# Mutating a minibinder against a hydrogenase maturation protease

The target is the hydrogenase maturation protease of Armatimonadetes bacterium RBG_16_67_12.

Target sequence: MPTQREILIVAVGNDLLGDDAVGVVAGLALKAEGLPVEISVRSGLALLDHIEGVGKVLLIDSQTTGGAPGEIEEFVLTPSVVRSPSPHYLGYGEALAVGRAVGLDLPDEIRVLAVERTGATNIGAGLSDSVRAALPALIHRARDIVRGWSRHEVAA

Starting binder: QDEAEFVFEVILEELEEFIEDYEEQLGKADNEDEYYLVSEENKEAAEEFFDIIDLLFDALKKKKKKK

Co-folded model of the target and the binder:
């Protein structure tokens, strides 16, 4: 039975680049639990192909804002974001603006879970200890968000 | 055609970032296995990028026809 996607997790990252893979690692664990997950290797415009036509989206990603590695930030994206010093947040804002400009069917809510990492990346490296330690909390919060959304999606 | 100019500008910005990232990754690769991994991952990223460009241009064409 075909269904329109109402809830989607988009796990963002490059699994070759150390801590940049944290969203992908979490996303794959969530996908293994049966949750709807798609992987995107880059933030930015590529996001639009994943989220068009979706009701609510959870992005799981990393960020480099100068905070302590492994810290998790949760926020809601707005479509009117001007360029900012955060590389991932900047790309999302412009992508949403592009999507609106061309008339795409964008989600009602886009929520982000972002794990702080250093800017350093090594090809083929795994997650650092501090970022790996964030995985249980990250996965738990992601599951909790989606469960909250699913309770509101029950048909009357 | 302001929507098309905006879309094109963002595409070019992201293409520049993609190329810079790819060049940086190549600069860090130390052996043939690492060069291969960098190439394969960026091929996947490039495919995503081209897919979204097609989506955006199709959306622009539909919007232009409605005007």
């Amino acid at each position: 039975m075909p269904t329109q996607r109402e809830i989607l997790i988009v796990a963002v990252g490059n699994d070759l680049l150390g801590d940049d893979a944290v969203g992908v690692v979490a996303g794959l664990a969530l996908k293994a639990e049966g949750l709807p997950v798609e992987i995107s290797v880059r933030s930015g415009l590529a996001l639009l192909d994943h989220i068009e036509g979706v009701g609510k989206v959870l992005l799981i990603d990393s960020q480099t804002t100068g905070g302590a590695p492994g810290e998790i930030e949760e926020f809601v994206l707005t479509p009117s974001v001007v360029r900012s010093p955060s590389p991932h947040y900047l790309g999302y804002g412009e992508a949403l603006a592009v999507g609106r400009a061309v008339g795409l069917d964008l989600p009602d809510e886009i929520r982000v879970l972002a794990v702080e990492r250093t800017g350093a990346t090594n090809i083929g490296a795994g997650l650092s200890d501090s970022v790996r330690a964030a995985l249980p909390a990250l996965i738990h919060r992601a599951r909790d968000i989606v469960r909250g959304w699913s309770r509101h999606e029950v048909a009357a | 055609q302001d929507e098309a100019e905006f879309v094109f500008e963002v595409i070019l910005e992201e293409l520049e970032e993609f190329i810079e990232d790819y060049e940086e990754q190549l600069g860090k690769a130390d052996n043939e296995d690492e060069y291969y991994l960098v190439s394969e991952e960026n091929k996947e990223a490039a495919e995503e990028f081209f897919d979204i460009i097609d989506l955006l241009f199709d959306a622009l064409k539909k919007k232009k026809k409605k005007k």

Every structure and outcome here comes from computational prediction, and none has been measured in an experiment.

## 1. What do V10F, F18W and L37V do?

The mutant ranks far worse than the starting binder, which serves as the reference. The original Val10 and Phe18, on the binder's first helix, rest against target Leu45 and Val98 and against Arg42, respectively, while Leu37 on its second helix meets target Leu16. Larger rings may crowd the first helix, but the mutant has no reliable placement to check this against.

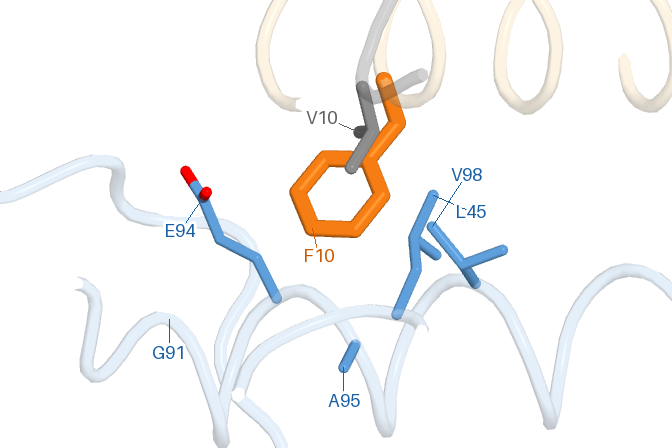
V10F near target Leu45, Glu94 and Val98, with the old side chain gray, the new one orange and target residues blue. Here and below, any dashes link polar atoms that lie close in one sampled model; some don't hold up in repeat predictions, and the text doesn't count them.

## 2. How do L37M, V38M and L56F fare?

They are computed to be strongly unfavorable. In the reference, binder Leu37 and Val38 touch target Leu16 and Ile123, and binder Leu56 lies against target Leu45 and Val98. All three replacements are hydrophobic, so shape may be the difficulty, though the predicted complex is too uncertain to say where.

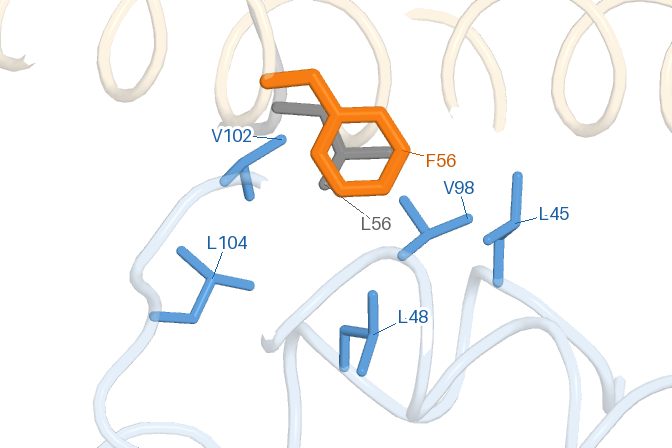
L56F beside target Leu45, Leu48, Val98 and Val102.

## 3. What follows from E14L, K28Y and E34F?

The predicted effect is strongly negative. Binder Glu14 normally hydrogen-bonds to the backbone of target Leu45, Lys28 hydrogen-bonds to target Thr121, and Glu34 touches target Ile123. Leucine cannot reproduce the side-chain hydrogen bond of Glu14, a possible cost, but no dependable binding mode emerges.

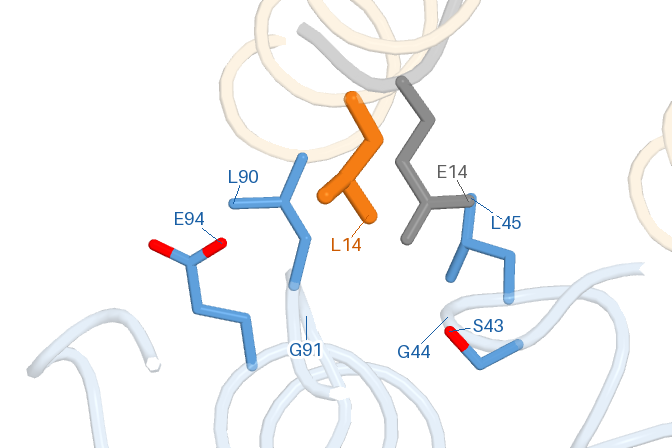
E14L near target Ser43, Gly44 and Leu45.

## 4. What happens with F6H, E14Y and K63E?

This mutant also ranks far worse, and its position on the target is unresolved. Binder Phe6 covers target Ala97, Val98 and Ala101, a nonpolar surface that histidine may suit less well. Tyrosine replaces the hydrogen-bonding Glu14, and glutamate cannot donate the hydrogen bond that binder Lys63 gives the target's Ala101 backbone. Any of these could contribute.

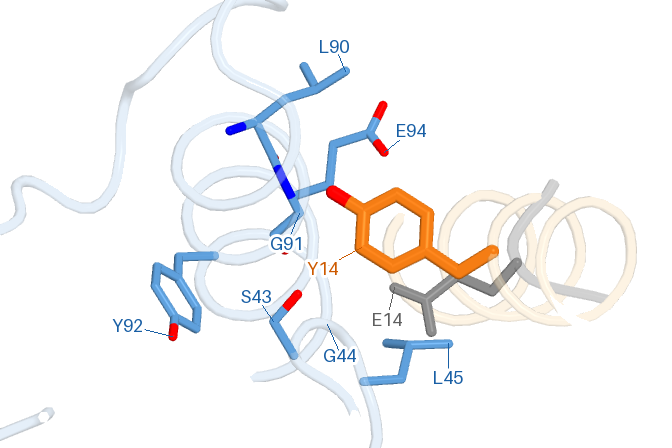
E14Y laid onto the reference pose, near target Ser43, Gly44 and Leu45.

## 5. Where do V10I, L37M and D51K leave the design?

It ranks about the same, so the reference stays. Binder Ile10 keeps target Leu45 and Val98, and Met37 keeps Leu16. Lys51 turns a like-charge encounter with target Asp49 into a salt bridge, while binder Leu55 loses touch with that aspartate. The tolerance of L37M here suggests that mutant 2 suffered from V38M, L56F or the combination.

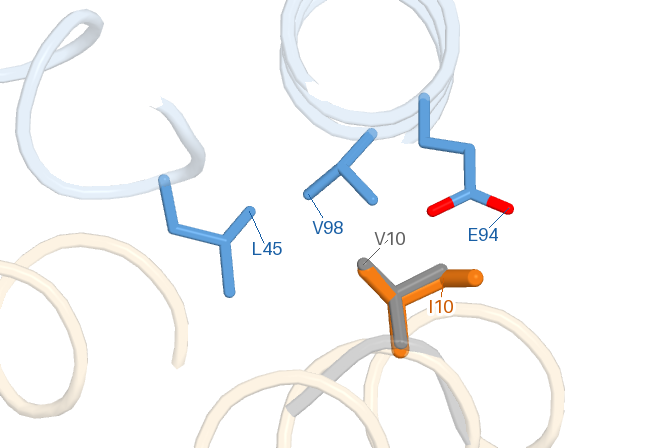
V10I with target Leu45, Glu94 and Val98.

## 6. What comes of E3H, F6T and L60R?

They are predicted to destabilize the complex severely, leaving no trustworthy pose. Binder Glu3 only grazes target Ala101, but Phe6 covers the patch around Val98, and Leu60 touches target Val102. Shrinking the ring and putting a charge beside a valine could both undermine hydrophobic packing.

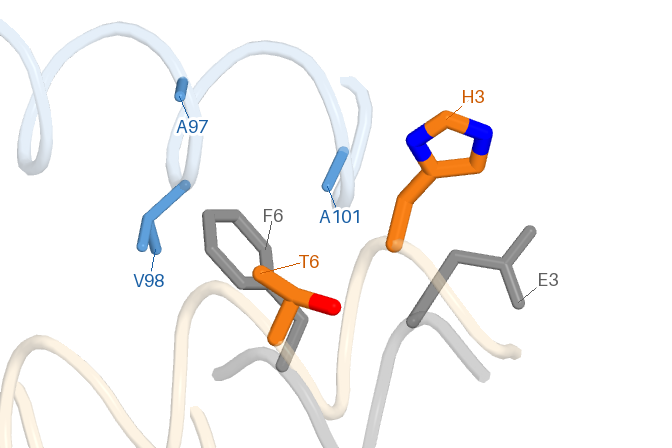
F6T and E3H laid onto the reference pose, beside target Ala97, Val98 and Ala101.

## 7. What does V38W do alone?

It ranks worse. Binder Trp38 retains the valine's contact with target Ile123 and reaches Leu17, and binder Glu44 gains target Val41. However, binder Gln25 loses Leu17, and Lys28 loses its hydrogen bonds to target Thr121. The large ring appears to gain its contact at the expense of its neighbors.

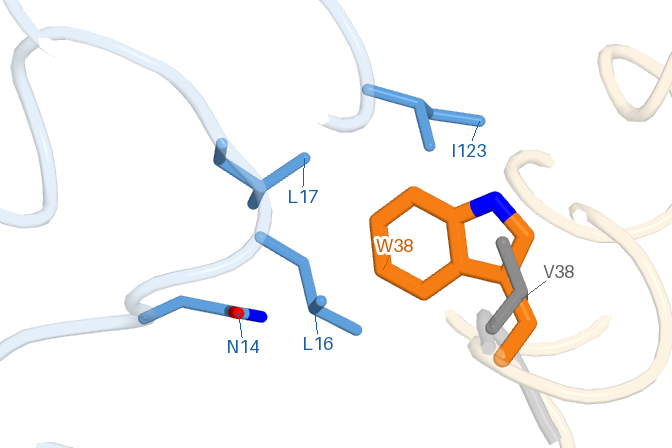
V38W among target Asn14, Leu16, Leu17 and Ile123.

## 8. How does the binder respond to V10R, F18E and Q25T?

The mutations are expected to hurt badly. Arginine brings charge to where binder Val10 meets the nonpolar target Leu45 and Val98. Glutamate replaces the Phe18 ring beside target Arg42, and threonine shortens Gln25, which touches target Leu17. Burying the new arginine could be costly, but the mutant cannot be placed reliably.

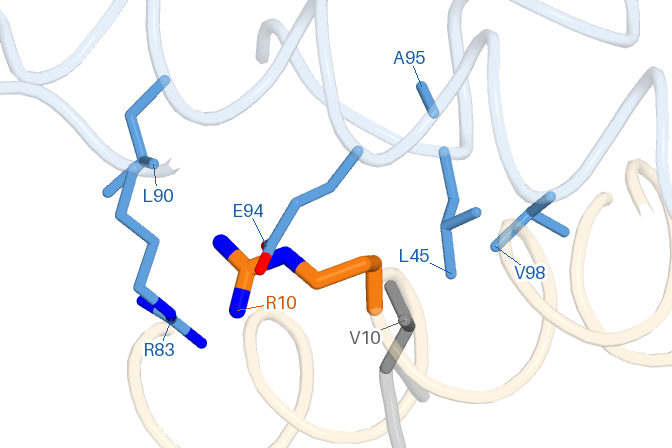
V10R laid onto the reference pose, near target Leu45, Glu94 and Val98.

## 9. What is the effect of F6D, I11V and K63Y?

The mutant ranks far worse, with no credible docked structure. Aspartate puts a charge where binder Phe6 covers target Ala97, Val98 and Ala101. I11V trims a marginal contact with target Leu45, and K63Y removes the amine that bonds to the Ala101 backbone. Each polar replacement of Phe6 has accompanied a large drop, though never as the only mutation.

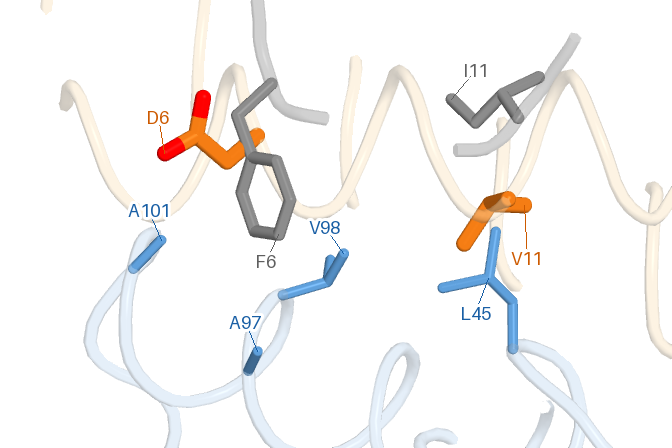
F6D and I11V laid onto the reference pose, near target Leu45, Ala97, Val98 and Ala101.

## 10. What about E13P?

It is computed to be highly unfavorable. Binder Glu13 forms a salt bridge with target Arg83, despite lying near the like-charged Glu94. Proline removes that bridge and lacks the backbone NH that a helix needs. Distortion of the first helix is a plausible cause, although the mutant's pose is too uncertain to show it.

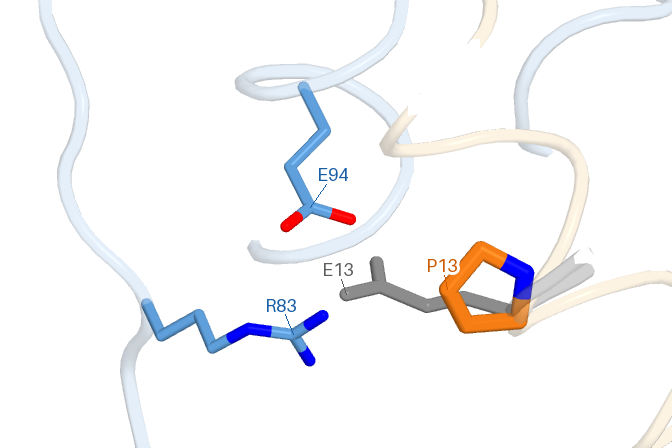
E13P laid onto the reference pose, near target Arg83 and Glu94.

## 11. What does E41Y bring?

The mutant ranks better and becomes the reference. Binder Glu41, on the second helix, lies against target Asn14, Leu16 and Val41, with its charge close to Asp15. Tyrosine keeps the packing, removes the like-charge pairing and hydrogen-bonds to the target's Val41 backbone. A neutral ring with a polar tip probably suits this mixed loop surface better than an acid does.

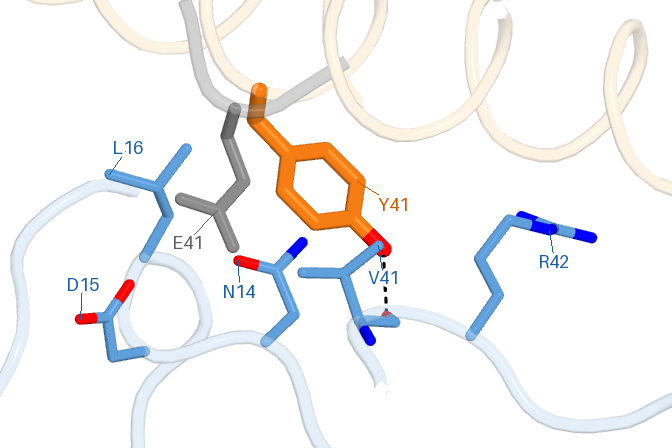
E41Y with target Asn14, Asp15, Leu16, Val41 and Arg42.

## 12. How do G27K, D51K and L55K work out?

They are predicted to stabilize the complex, and all three join Tyr41 in the new reference. Binder Lys51 gains a salt bridge with target Asp49. Lys55 trades the leucine's contact with target Leu104 for salt bridges to Asp49 and Glu52. Position 27 stays off the target, though replacing glycine may steady the helix. Charge matching is a likely explanation, but D51K also appears in the neutral mutant 5 and cannot take the credit alone.

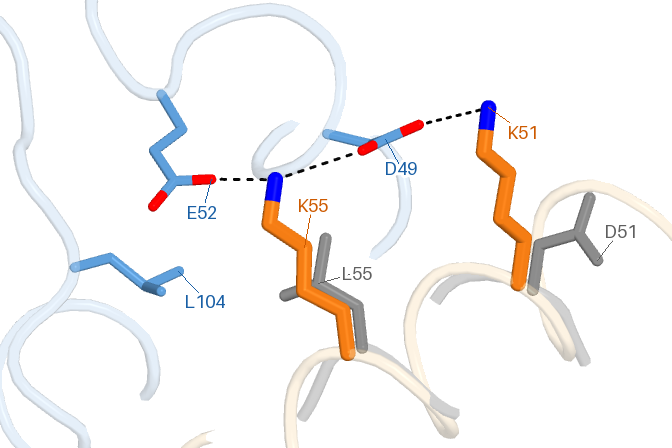
L55K and D51K near target Asp49, Glu52 and Leu104.

## 13. What results from F18W, A45L and E48V?

The predicted effect is negative. Binder Trp18 loses the phenylalanine's contact with target Arg42, binder Leu45 still only skims the target, and Val48 settles against target Val41 and Ala46. Binder Glu14 and Tyr41 gain hydrogen bonds, but the Asp21 salt bridge to target Arg42 goes, as do Lys28's bond to the Thr121 backbone and Lys51's packing on Asp49. This mixed exchange identifies no single cause.

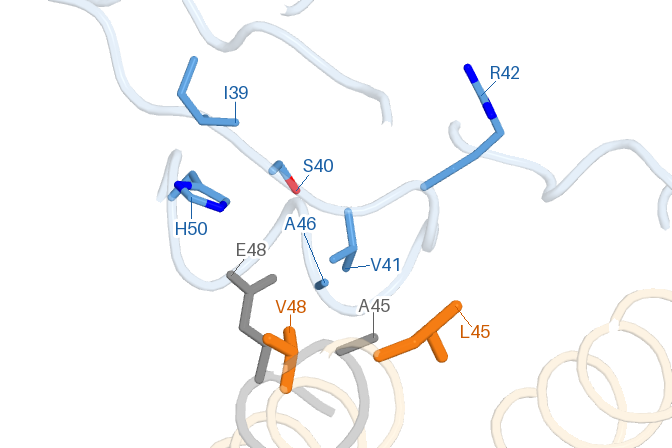
E48V and A45L near target Val41, Arg42 and Ala46.

## 14. How does A59K compare?

It ranks level with the reference and is not kept. Binder Lys59 touches target Val102, as alanine does, and extends to Leu104, while binder Lys51 loses its packing against target Asp49. The new charge finds no salt-bridge partner, which may be why the extra reach earns nothing.

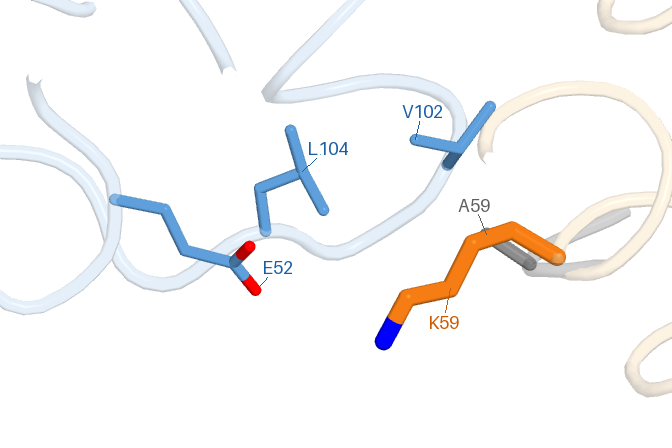
A59K near target Glu52, Val102 and Leu104.

## 15. What happens with F18G, V38L and L56M?

The mutant ranks far worse. Binder Leu38 meets target Ile123 more fully, and Met56 leaves target Leu45 while keeping Val98 and adding Leu48, Val102 and Leu104. Gly18 loses target Arg42, which switches from binder Asp21 to Glu14 and Phe49, and binder Lys28 loses its bond to the Thr121 backbone. The contacts do not explain so large a drop; glycine may weaken the first helix.

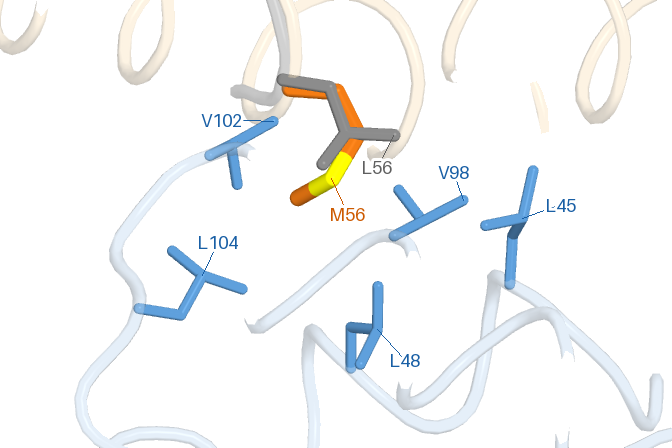
L56M among target Leu45, Leu48, Val98, Val102 and Leu104.

## 16. What is the outcome of E3S, E48D and K51N?

The predicted effect is neutral, and the reference stands. Binder positions 3 and 48 remain on the fringe of the interface, by target Ala101 and by Val41 and Ala46. Asn51 gives up the salt bridge to target Asp49, and binder Lys28 loses its bond to the Thr121 backbone. The Lys51 bridge therefore seems dispensable, perhaps because Lys55 also pairs with Asp49.

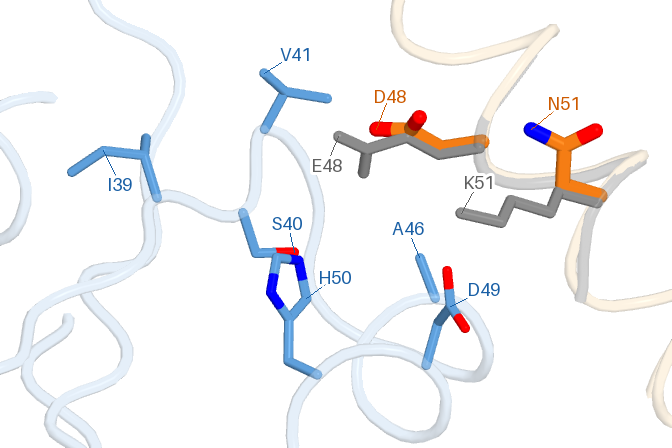
E48D and K51N near target Val41, Ala46 and Asp49.

## 17. What does E32K do?

It is expected neither to help nor to hurt, and it is not carried forward. Position 32, on the binder's second helix, has no lasting target contact with either side chain, so the reversed charge presumably has nothing to act on.

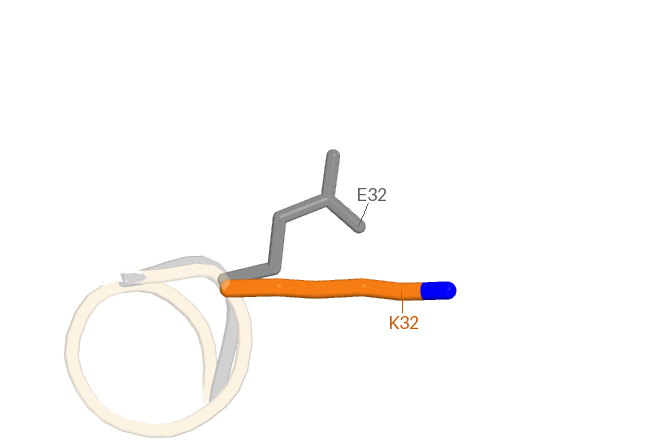
E32K, with no target residue close enough to draw.

## 18. How do E34A, E48Y and A59S fare?

They are computed to be strongly unfavorable. Binder Ala34 and Ser59 keep their contacts with target Ile123 and Val102. Tyr48 reaches beyond the glutamate's light contacts to lie against target Ala46 and hydrogen-bond to Asp49, and binder Glu14 gains bonds to target Ser43 and Gly44. Yet binder Tyr41 loses its packing on target Val41, and Phe18 and Asp21 lose Arg42. The ring at 48 may shift the binder, though its effect is not isolated.

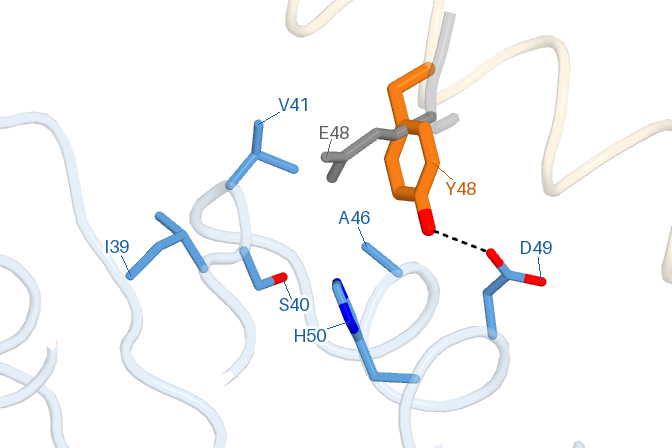
E48Y near target Val41, Ala46 and Asp49.

## 19. What follows from F18L, K28M and E48A?

The mutant ranks better, and all three mutations are kept. Binder Met28 exchanges the lysine's hydrogen bonds to target Thr121 for packing across Leu17, Thr121, Asn122 and Ile123, a plausible fit for a flexible, nonpolar chain. Ala48 only brushes the target and Leu18 stays clear. Binder Glu14 gains a hydrogen bond to target Ser43, and Tyr41 one to the Arg42 backbone, while binder Leu56 loses target Leu45.

The Phe18 and Asp21 contacts with target Arg42 vanish here too, so their loss alone is unlikely to explain mutants 13, 15 and 18.

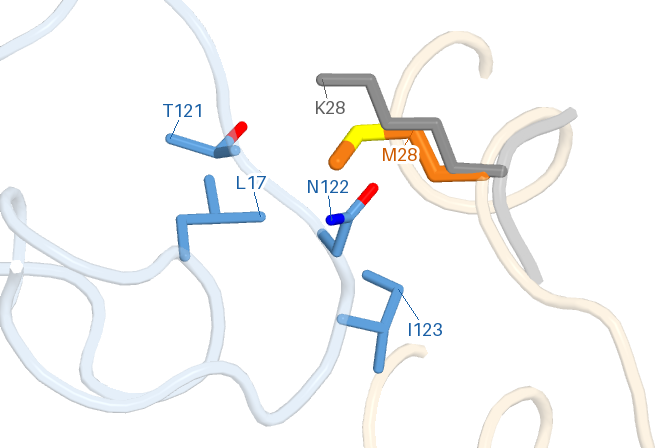
K28M with target Leu17, Thr121, Asn122 and Ile123.

## Which design comes out on top?

Mutant 19 is the best overall, ranking far better than the start, with a confidently predicted interface. It carries F18L, G27K, K28M, E41Y, E48A, D51K and L55K.

Final binder: QDEAEFVFEVILEELEELIEDYEEQLKMADNEDEYYLVSEYNKEAAEAFFKIIDKLFDALKKKKKKK

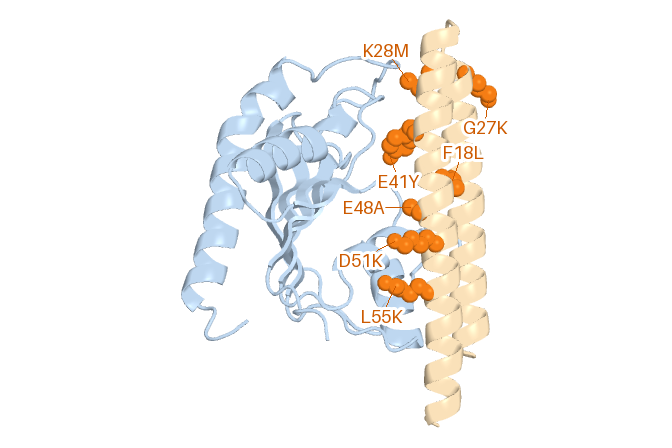
The final complex, with the target pale blue, the binder pale orange and the side chains that differ from the start as orange spheres.

## What does this target want from a binder?

The predictions favor hydrophobic cover for the target's helical patch of Leu45, Ala97, Val98, Ala101 and Val102, supplied by binder Phe6, Val7, Val10, Ile52, Leu56 and Leu60. Binder Glu14 and Lys63 border it with hydrogen bonds to the target backbone.

At the target's loops, the clearest single gain is tyrosine at binder position 41, which packs against Asn14, Leu16 and Val41 and avoids placing an acid near Asp15. Moderately sized nonpolar residues at binder 28, 37 and 38 suit target Leu16, Leu17 and Ile123. Lysine at binder 55, and less clearly at 51, complements the acidic patch of target Asp49 and Glu52. The evidence for 28, 51 and 55 comes from combined mutations.

The predictions argue against proline at binder 13 and tryptophan at 38. More tentatively, they disfavor polar residues at 6, a ring or charge at 10, replacement of Glu14, glycine at 18 and extra bulk at 48. A new contact seems to pay only when the rest of the interface can accommodate it.